Student: What surface does the binder cover?

Tutor: A mostly helical face, mixing hydrophobic and acidic side chains, on a Clostridium protein, a WXG100 family type VII secretion target.

Student: The target sequence is: MDFKLDIGELTNTINEYENIIKTLEEEKENINKTIAELTEAGWSGEAKDKFMEKHIKNQEFYTNLIEDIKYTKNALENEEKPRAVRLKKQSEDFVKGAKYSKHCRFYICFDDLHNESCIS

The starting nanobody is: QVQLVESGGGSVQAGGSLRLSCAASGRFFFAFIMAWFRQAPGKERENVAVIRASGRKTYYAESVKGRFTISRDNAKNTVYLQMNSLKPEDTAVYYCAAGGPFIFRLGEPESYEYWGQGTQVTVSS

Modelled complex:
């Protein structure tokens, strides 16, 4: 029924994921830049070594998270949103055919249509 | 919003193989991190395997590495667990679980929003 709303929600989600990807990539870069700056300024020793062990694991986590979000965004953009657009058009064409079919005695099914239920 | 249904459980002799399937209903299966957990009688539920959304990254409990393989078919909304070289200690109810991409602790049950009802796997000596 709400194909237009579904398309809008998908579009907003795609845009949000795009922004999240950019933010995460920037934060990854900024953290490495900060470490480089602190090291240049003399940061060293056991506390830095322990931080770097956790940092490597955190970098792997963010890399995997970014990869998952990119995969999801691409699937929404290239598959789900186009599917929603096609379904909306098919629903619109079906309603046009239902008005014609009503004149030809097949409209009973389409009169019960609330944009989605009669087709399935 | 997502329903998960496991299948493929049963009884098998030690050394045998089983393939579990988890069929997901609902939209956006491709966006979920999927996992298998198991729970033996009297024990806590434990993670067996995890597969990330793309299917390219997988994780295994040490006790099943080299014997179990997790995979997914995003076109069929299905996750699989191929279990080879089964041992009596693999006897448990196996659960399929799904969670969104923002899971920090992949092996923790509380990280997953959706769960199946489980399928029994029994491995006899």
């Amino acid at each position: 029924m709400d194909f237009k709303l579904d398309i809008g929600e998908l579009t907003n989600t795609i845009n949000e994921y795009e922004n999240i990807i950019k933010t995460l990539e920037e934060e990854k870069e900024n953290i490495n830049k900060t470490i480089a700056e602190l090291t240049e300024a003399g940061w060293s020793g056991e506390a830095k070594d322990k931080f770097m062990e956790k940092h490597i694991k955190n970098q792997e986590f963010y890399t995997n998270l970014i990869e998952d979000i990119k995969y999801t965004k691409n699937a929404l953009e290239n598959e789900e949103k186009p599917r929603a657009v096609r379904l909306k058009k098919q629903s619109e064409d079906f309603v046009k055919g239902a008005k014609y079919s009503k004149h030809c005695r097949f409209y009973i099914c389409f009169d019960d249509l609330h944009n989605e239920s009669c087709i399935s | 919003q997502v329903q998960l249904v496991e299948s493929g459980g049963g009884s098998v002799q030690a050394g045998g193989s089983l393939r579990l399937s988890c069929a997901a209903s609902g939209r956006f299966f491709f966006a979920f991190i999927m996992a298998w957990f198991r729970q033996a009688p009297g024990k806590e539920r434990e993670n067996v395997a995890v597969i990330r959304a793309s299917g390219r990254k997988t994780y295994y409990a040490e006790s099943v590495k080299g014997r179990f393989t997790i995979s997914r078919d995003n076109a069929k909304n299905t996750v699989y667990l191929q279990m080879n070289s089964l041992k009596p200690e693999d006897t448990a109810v196996y659960y399929c679980a799904a969670g969104g991409p923002f899971i920090f602790r992949l092996g923790e049950p509380e990280s997953y929003e959706y769960w199946g009802q489980g399928t029994q796997v029994t491995v006899s000596s």

How should I read the trials?

Tutor: Every structure and outcome is a computed prediction, not a laboratory measurement. Each trial mutates the parent, the best design so far. Numbering runs sequentially along each chain, without an antibody scheme.

Student: What happens to binding with Phe30Met + Arg52Ile, in the binder's CDR1 and CDR2 loops?

Tutor: The starting design has no reliable pose, so neither original residue has contacts to report. Predicted binding gets weaker. The variant's placement is also uncertain, leaving the cause unknown.

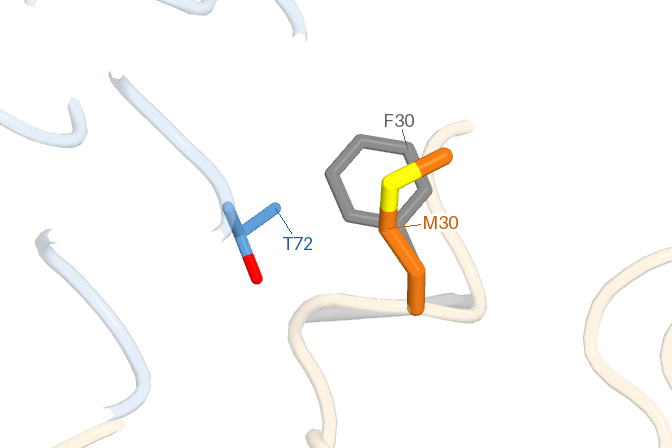
Phe30Met near target Thr72, with the old side chain gray, the new one orange and target residues blue. Here and below, any dashes link polar atoms that lie close in one sampled model; some don't hold up in repeat predictions, and the text doesn't count them.

Student: Does Tyr59Arg, in CDR2, gain or lose computed affinity?

Tutor: It loses predicted affinity. An aromatic ring gives way to a positive charge, but without a dependable pose for either design, contacts cannot explain it.

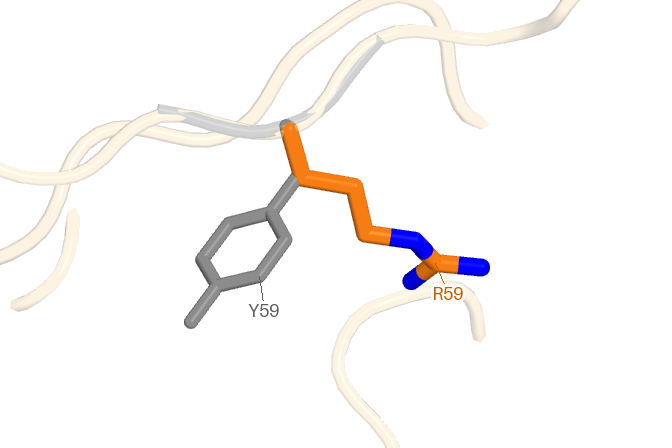
Tyr59Arg, with no target residue close enough to draw.

Student: Is Phe30Trp + Pro101Ala + Phe104Leu, spanning CDR1 and CDR3, a gain, a loss or neutral?

Tutor: A predicted loss. The binder still finds no settled position, and no single mutation can be blamed. The starting design remains the parent.

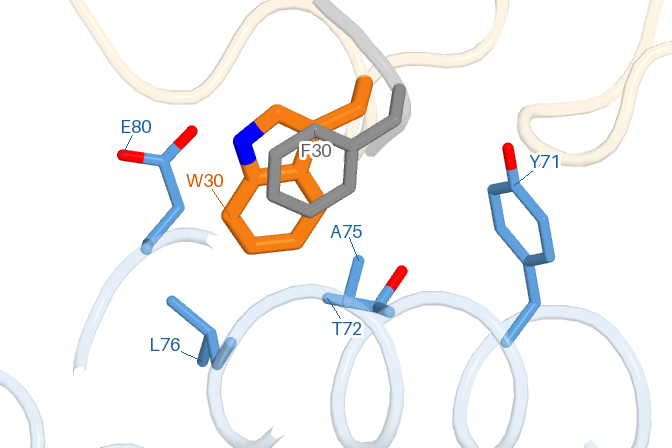
Phe30Trp beside target Tyr71, Thr72, Ala75, Leu76 and Glu80.

Student: After Arg52Ile + Ile103Ser, in CDR2 and CDR3, is it predicted to bind more or less avidly?

Tutor: More avidly, the prediction suggests, and this becomes the parent. A credible pose appears, with binder Ile52 against target Asp68 and binder Ser103 grazing target Leu65. The smaller serine may let CDR3 settle, though neither mutation is tested alone.

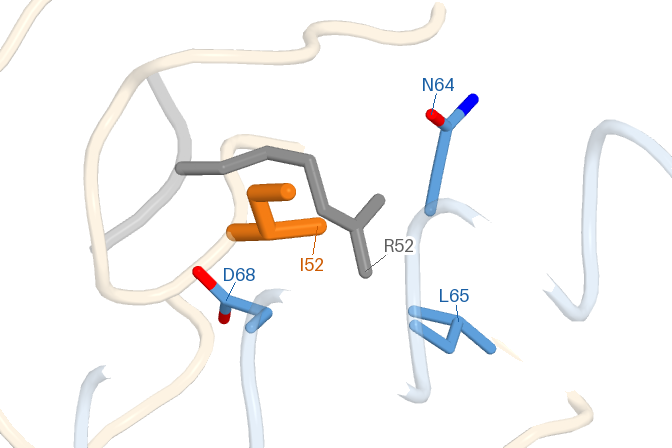
Arg52Ile with target Asn64, Leu65 and Asp68.

Student: Is it expected to be a worse binder after Ala53Pro, in CDR2?

Tutor: The alanine's backbone hydrogen-bonds to target Asp68. Yes, predicted binding is far worse, and the pose becomes uncertain. Proline lacks an amide hydrogen and restricts the backbone, so it may disrupt a bond that this particular pose needs.

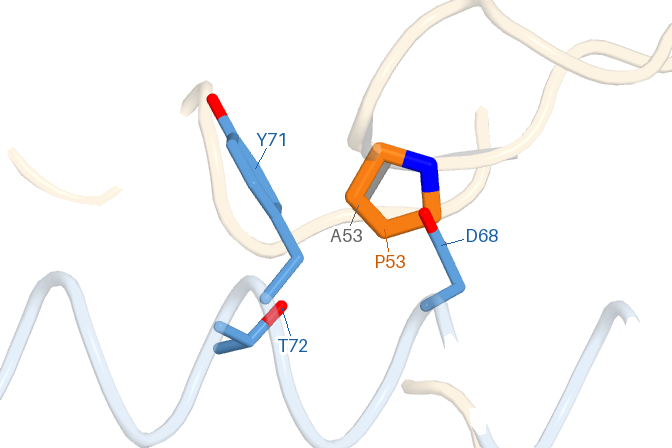
Ala53Pro overlaid near target Asp68, Tyr71 and Thr72.

Student: What happens if we go with Phe104Tyr?

Tutor: This CDR3 phenylalanine nestles among target Leu24, Phe61, Tyr62 and Leu65. Modelled binding gets much weaker, with no trustworthy pose. In this arrangement, the added hydroxyl may be costly to bury among hydrophobic neighbours.

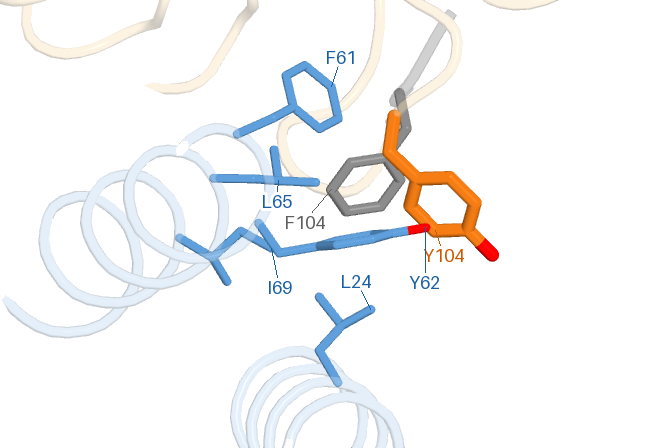
Phe104Tyr among target Leu24, Phe61, Tyr62 and Leu65.

Student: Does Tyr59Arg + Phe102Leu + Phe104Thr gain or lose modelled affinity?

Tutor: Besides that hydrophobic cluster around binder Phe104, its Tyr59 meets target Phe61, and its Phe102 meets target Tyr17, Ile20 and Ile69. Predicted affinity drops sharply, and the binder cannot be placed reliably. Removing three aromatic rings probably strips away too much packing.

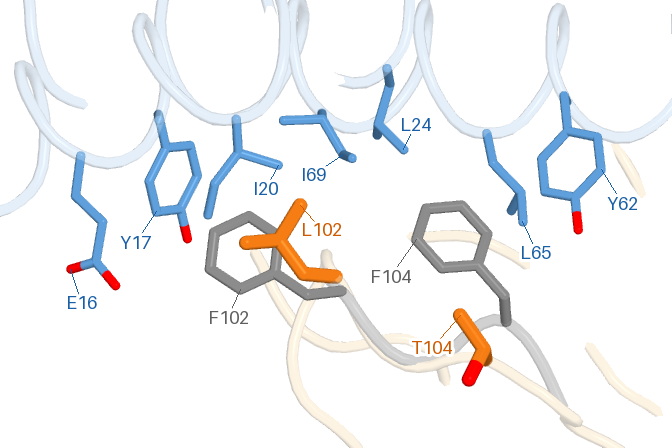
Phe102Leu + Phe104Thr overlaid near target Tyr17, Ile20, Leu24, Leu65 and Ile69.

Student: How would you label Ile52Arg + Gly100Ser + Phe104Tyr?

Tutor: In the parent, Ile52 rests on target Asp68, CDR3's Gly100 has no stable partner, and Phe104 occupies its cluster. This is a predicted gain, and the new parent. The pose shifts. The restored Arg52 lies against target Asn64 and Asp68, forming a salt bridge with the latter. Binder Ser100 makes no lasting contact, and Tyr104 keeps only target Phe61.

Student: Why is that tyrosine acceptable now?

Tutor: Perhaps the shift spares its hydroxyl from burial, though the mutations' effects cannot be separated. Elsewhere, binder Phe30 and Ala53 gain packing against target Thr72 and Asp68 respectively, and binder Arg56 pairs with target Glu67. The binder gives up Ser54's hydrogen bond to target Asp68, Tyr59's packing with target Phe61 and Pro101's with target Tyr17.

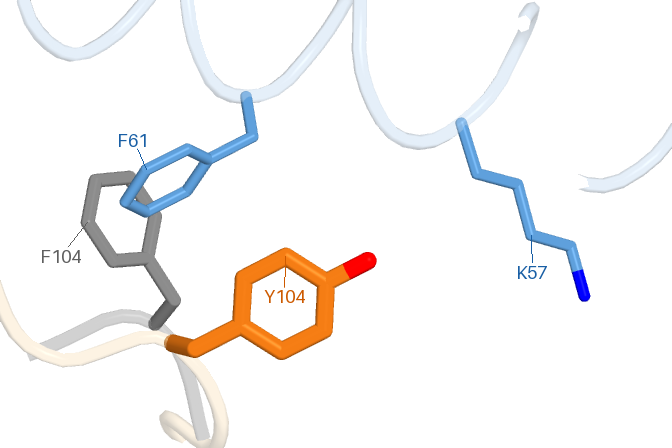
Phe104Tyr overlaid near target Lys57 and Phe61.

Student: Is it predicted to bind more or less avidly after Ala31Thr + Ile33Asn, in CDR1?

Tutor: The alanine sits against target Thr72, while the isoleucine just brushes target Asp68. Much less avidly, by prediction, and no clear pose remains. Threonine may crowd a tight spot, or polar asparagine may unsettle the loop.

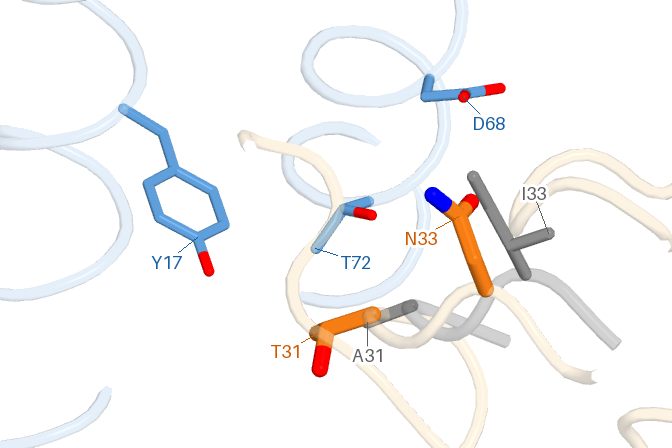
Ala31Thr + Ile33Asn with target Tyr17, Asp68 and Thr72.

Student: Is Phe30Thr + Ser54Phe worse than the parent?

Tutor: Binder Phe30 spans target Thr72, Ala75, Leu76 and Glu80, and CDR2's Ser54 touches target Glu67 and Tyr71. Yes, it is predicted to bind far worse, with its placement unresolved. Threonine probably cannot cover the ring's broad patch, and phenylalanine may be too bulky for the serine's place.

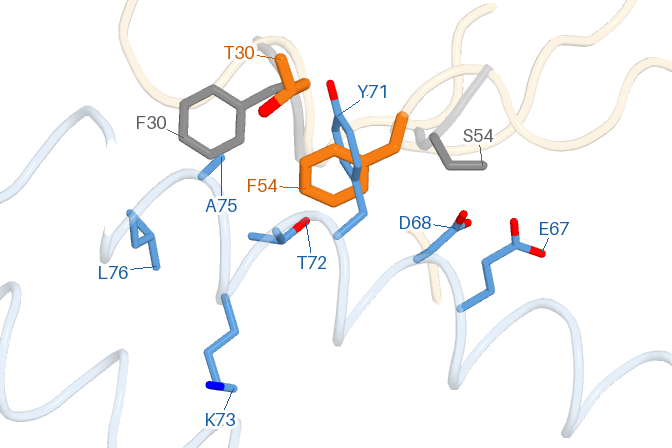
Phe30Thr + Ser54Phe overlaid near target Glu67, Tyr71, Thr72 and Leu76.

Student: What happens with Ala53Pro on the current parent?

Tutor: Here the alanine packs against target Asp68. Predicted binding improves, and the mutation is carried forward. Proline keeps that contact and adds target Tyr71. Binder Lys57 takes over the salt bridge to target Glu67 from binder Arg56 and hydrogen-bonds to target Asn64. Proline's rigid ring plausibly suits the shifted pose, so a mutation's earlier result need not hold in a new setting.

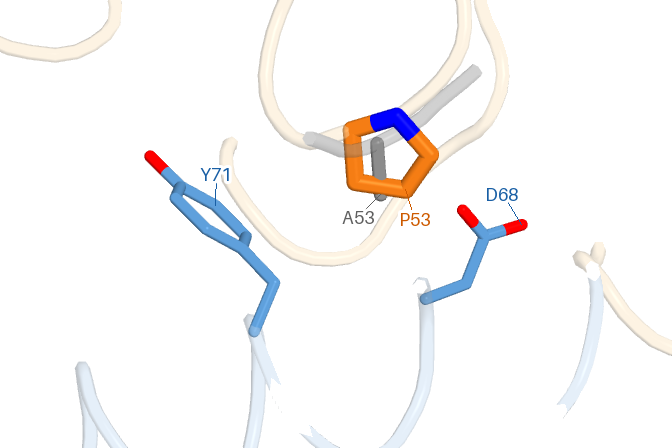
Ala53Pro beside target Asp68 and Tyr71.

Student: Does predicted affinity rise or fall with Ala31Ile + Phe102Leu?

Tutor: The alanine touches target Thr72, and the phenylalanine now covers target Leu65 and Ile69. Computed affinity falls steeply. Isoleucine retains its partner, but leucine reaches only target Leu65, and binder Arg52 loses its packing against target Asp68. Extra bulk in CDR1, shorter reach in CDR3, or both may spoil the fit.

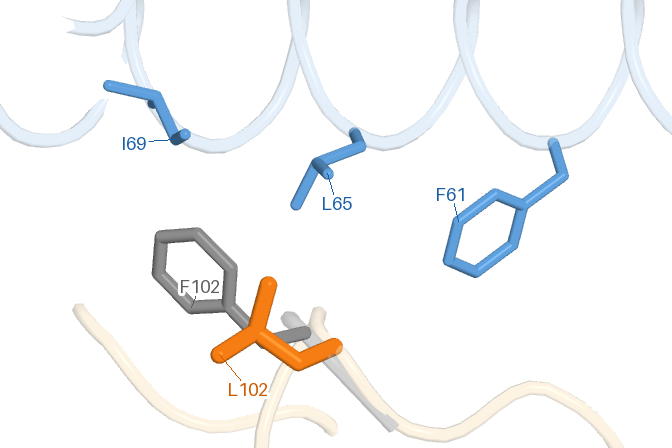
Phe102Leu with target Phe61, Leu65 and Ile69.

Student: Gain, loss or neutral for Phe30Leu + Ile33Asn?

Tutor: The phenylalanine still covers target Thr72, Ala75, Leu76 and Glu80, and the isoleucine skims target Asp68. A large predicted loss, without a dependable pose. Both variants carrying Ile33Asn fare badly, hinting that isoleucine supports the loop, but losing the aromatic ring could also explain this one.

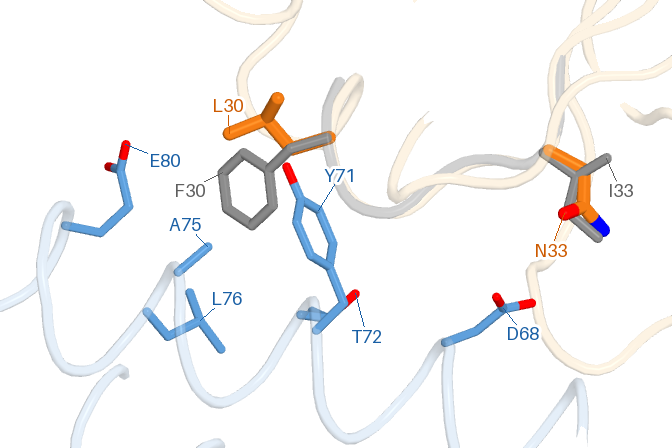
Phe30Leu + Ile33Asn overlaid near target Asp68, Thr72, Ala75 and Leu76.

Student: Is modelled binding more or less avid after Phe30Leu + Arg52Gln + Ser54Pro?

Tutor: That alters the same ring, the arginine paired with target Asp68, and the serine against target Tyr71. Far less avid, the prediction suggests, and the pose is unclear. Neutral glutamine cannot keep a salt bridge, although any of the three could contribute.

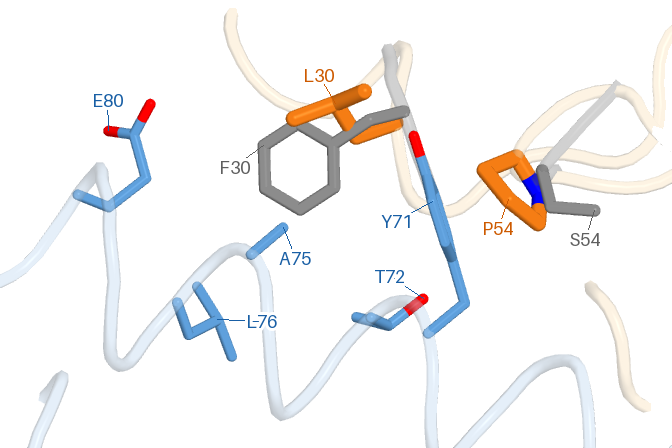
Phe30Leu + Ser54Pro overlaid near target Tyr71, Thr72, Leu76 and Glu80.

Student: Is Phe28Trp + Ala31Leu, in CDR1, expected to make a worse binder?

Tutor: The phenylalanine lies on target Leu10 and Leu76, the alanine on target Thr72. Yes, modelled binding is much worse. Tryptophan keeps target Leu76 but trades Leu10 for Glu80, the new leucine still meets target Thr72, and binder Arg27 loses its salt bridge to target Asp6. Two larger side chains may push the loop out of place.

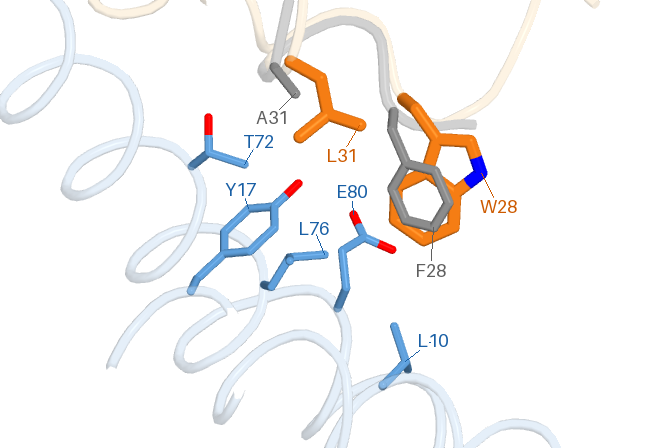
Phe28Trp + Ala31Leu with target Leu10, Thr72, Leu76 and Glu80.

Student: What does Phe32Tyr do to binding?

Tutor: This CDR1 residue has no persistent target contact. Predicted binding is roughly unchanged, so the parent stays. Tyrosine finds no partner either, which probably explains why its hydroxyl matters little.

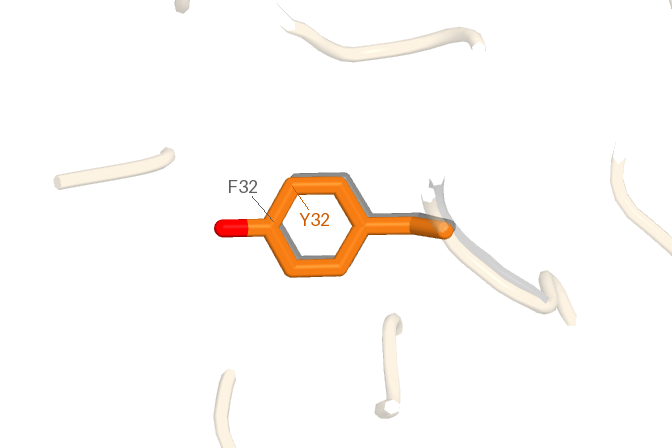
Phe32Tyr, with no target residue near enough to show.

Student: Does Arg27Tyr gain or lose computed affinity?

Tutor: This CDR1 arginine forms salt bridges with target Asp6 and Glu80. The variant loses predicted affinity. Tyrosine holds no steady contact, suggesting that this acidic spot favors a positive charge.

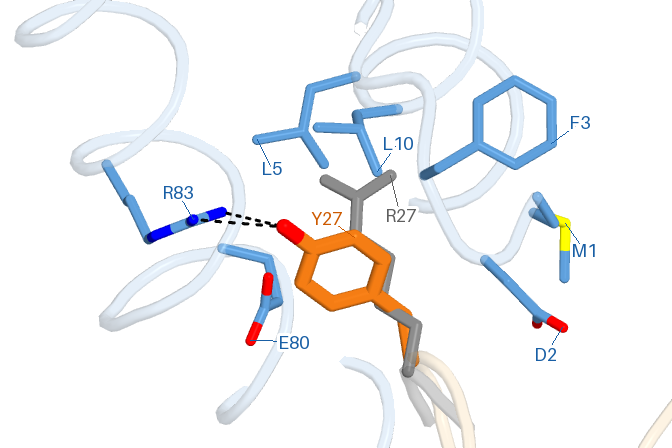
Arg27Tyr near target Met1, Asp2, Leu10 and Glu80.

Student: Which label fits Pro53Leu + Lys57Val + Pro101Ile?

Tutor: Both prolines touch target Asp68, the CDR2 one also meets target Tyr71, and the lysine bonds with target Asn64 and Glu67. A predicted loss. Leucine keeps its predecessor's partners, isoleucine adds target Leu65 and Ile69, and binder Phe28 picks up target Glu80. However, valine only grazes the lysine's partners, and binder Ala31 leaves target Thr72. The added packing may not repay the lost polar bonds and proline rigidity.

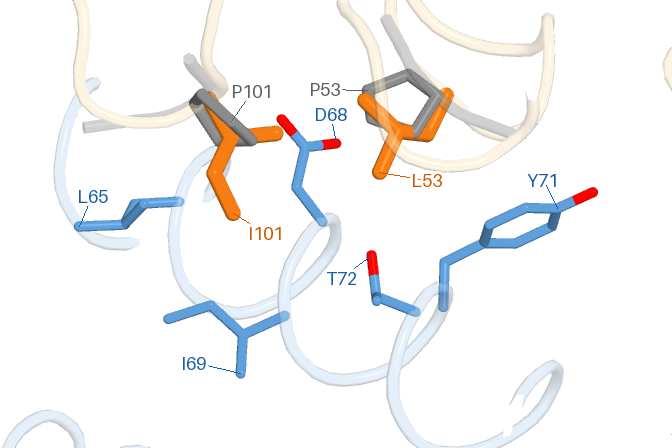
Pro53Leu + Pro101Ile with target Leu65, Asp68, Ile69 and Tyr71.

Student: Which design is best overall?

Tutor: The parent established by the second Ala53Pro trial. It differs from the start by Ala53Pro + Gly100Ser + Ile103Ser + Phe104Tyr, and is predicted to bind far better, with a confidently modelled interface. Its sequence is: QVQLVESGGGSVQAGGSLRLSCAASGRFFFAFIMAWFRQAPGKERENVAVIRPSGRKTYYAESVKGRFTISRDNAKNTVYLQMNSLKPEDTAVYYCAAGSPFSYRLGEPESYEYWGQGTQVTVSS

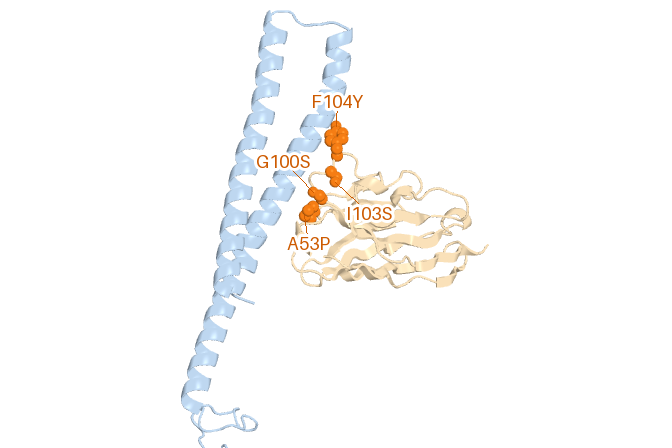
The final complex, with the target pale blue, the binder pale orange and side chains differing from the start as orange spheres.

Student: So what does this target want from a binder?

Tutor: The predictions favor aromatic rings on its hydrophobic patches: binder Phe28 on target Leu10 and Leu76, Phe30 around target Thr72 and Leu76, Phe102 on target Leu65 and Ile69, and Tyr104 on target Phe61. They also favor positive charges facing its acids: binder Arg27 with target Asp6 and Glu80, Arg52 with target Asp68, and Lys57 with target Glu67.

Compact binder residues Ala31, Pro53 and Ser54 fit around target Tyr71 and Thr72, while binder Tyr59 and framework Asn74 hydrogen-bond to target Asn64 and Tyr71 respectively. In this pose, the predictions argue against shrinking the rings at binder positions 30 and 102, removing those charges, enlarging Ala31 or making Ile33 polar, though most of that evidence comes from combined mutations.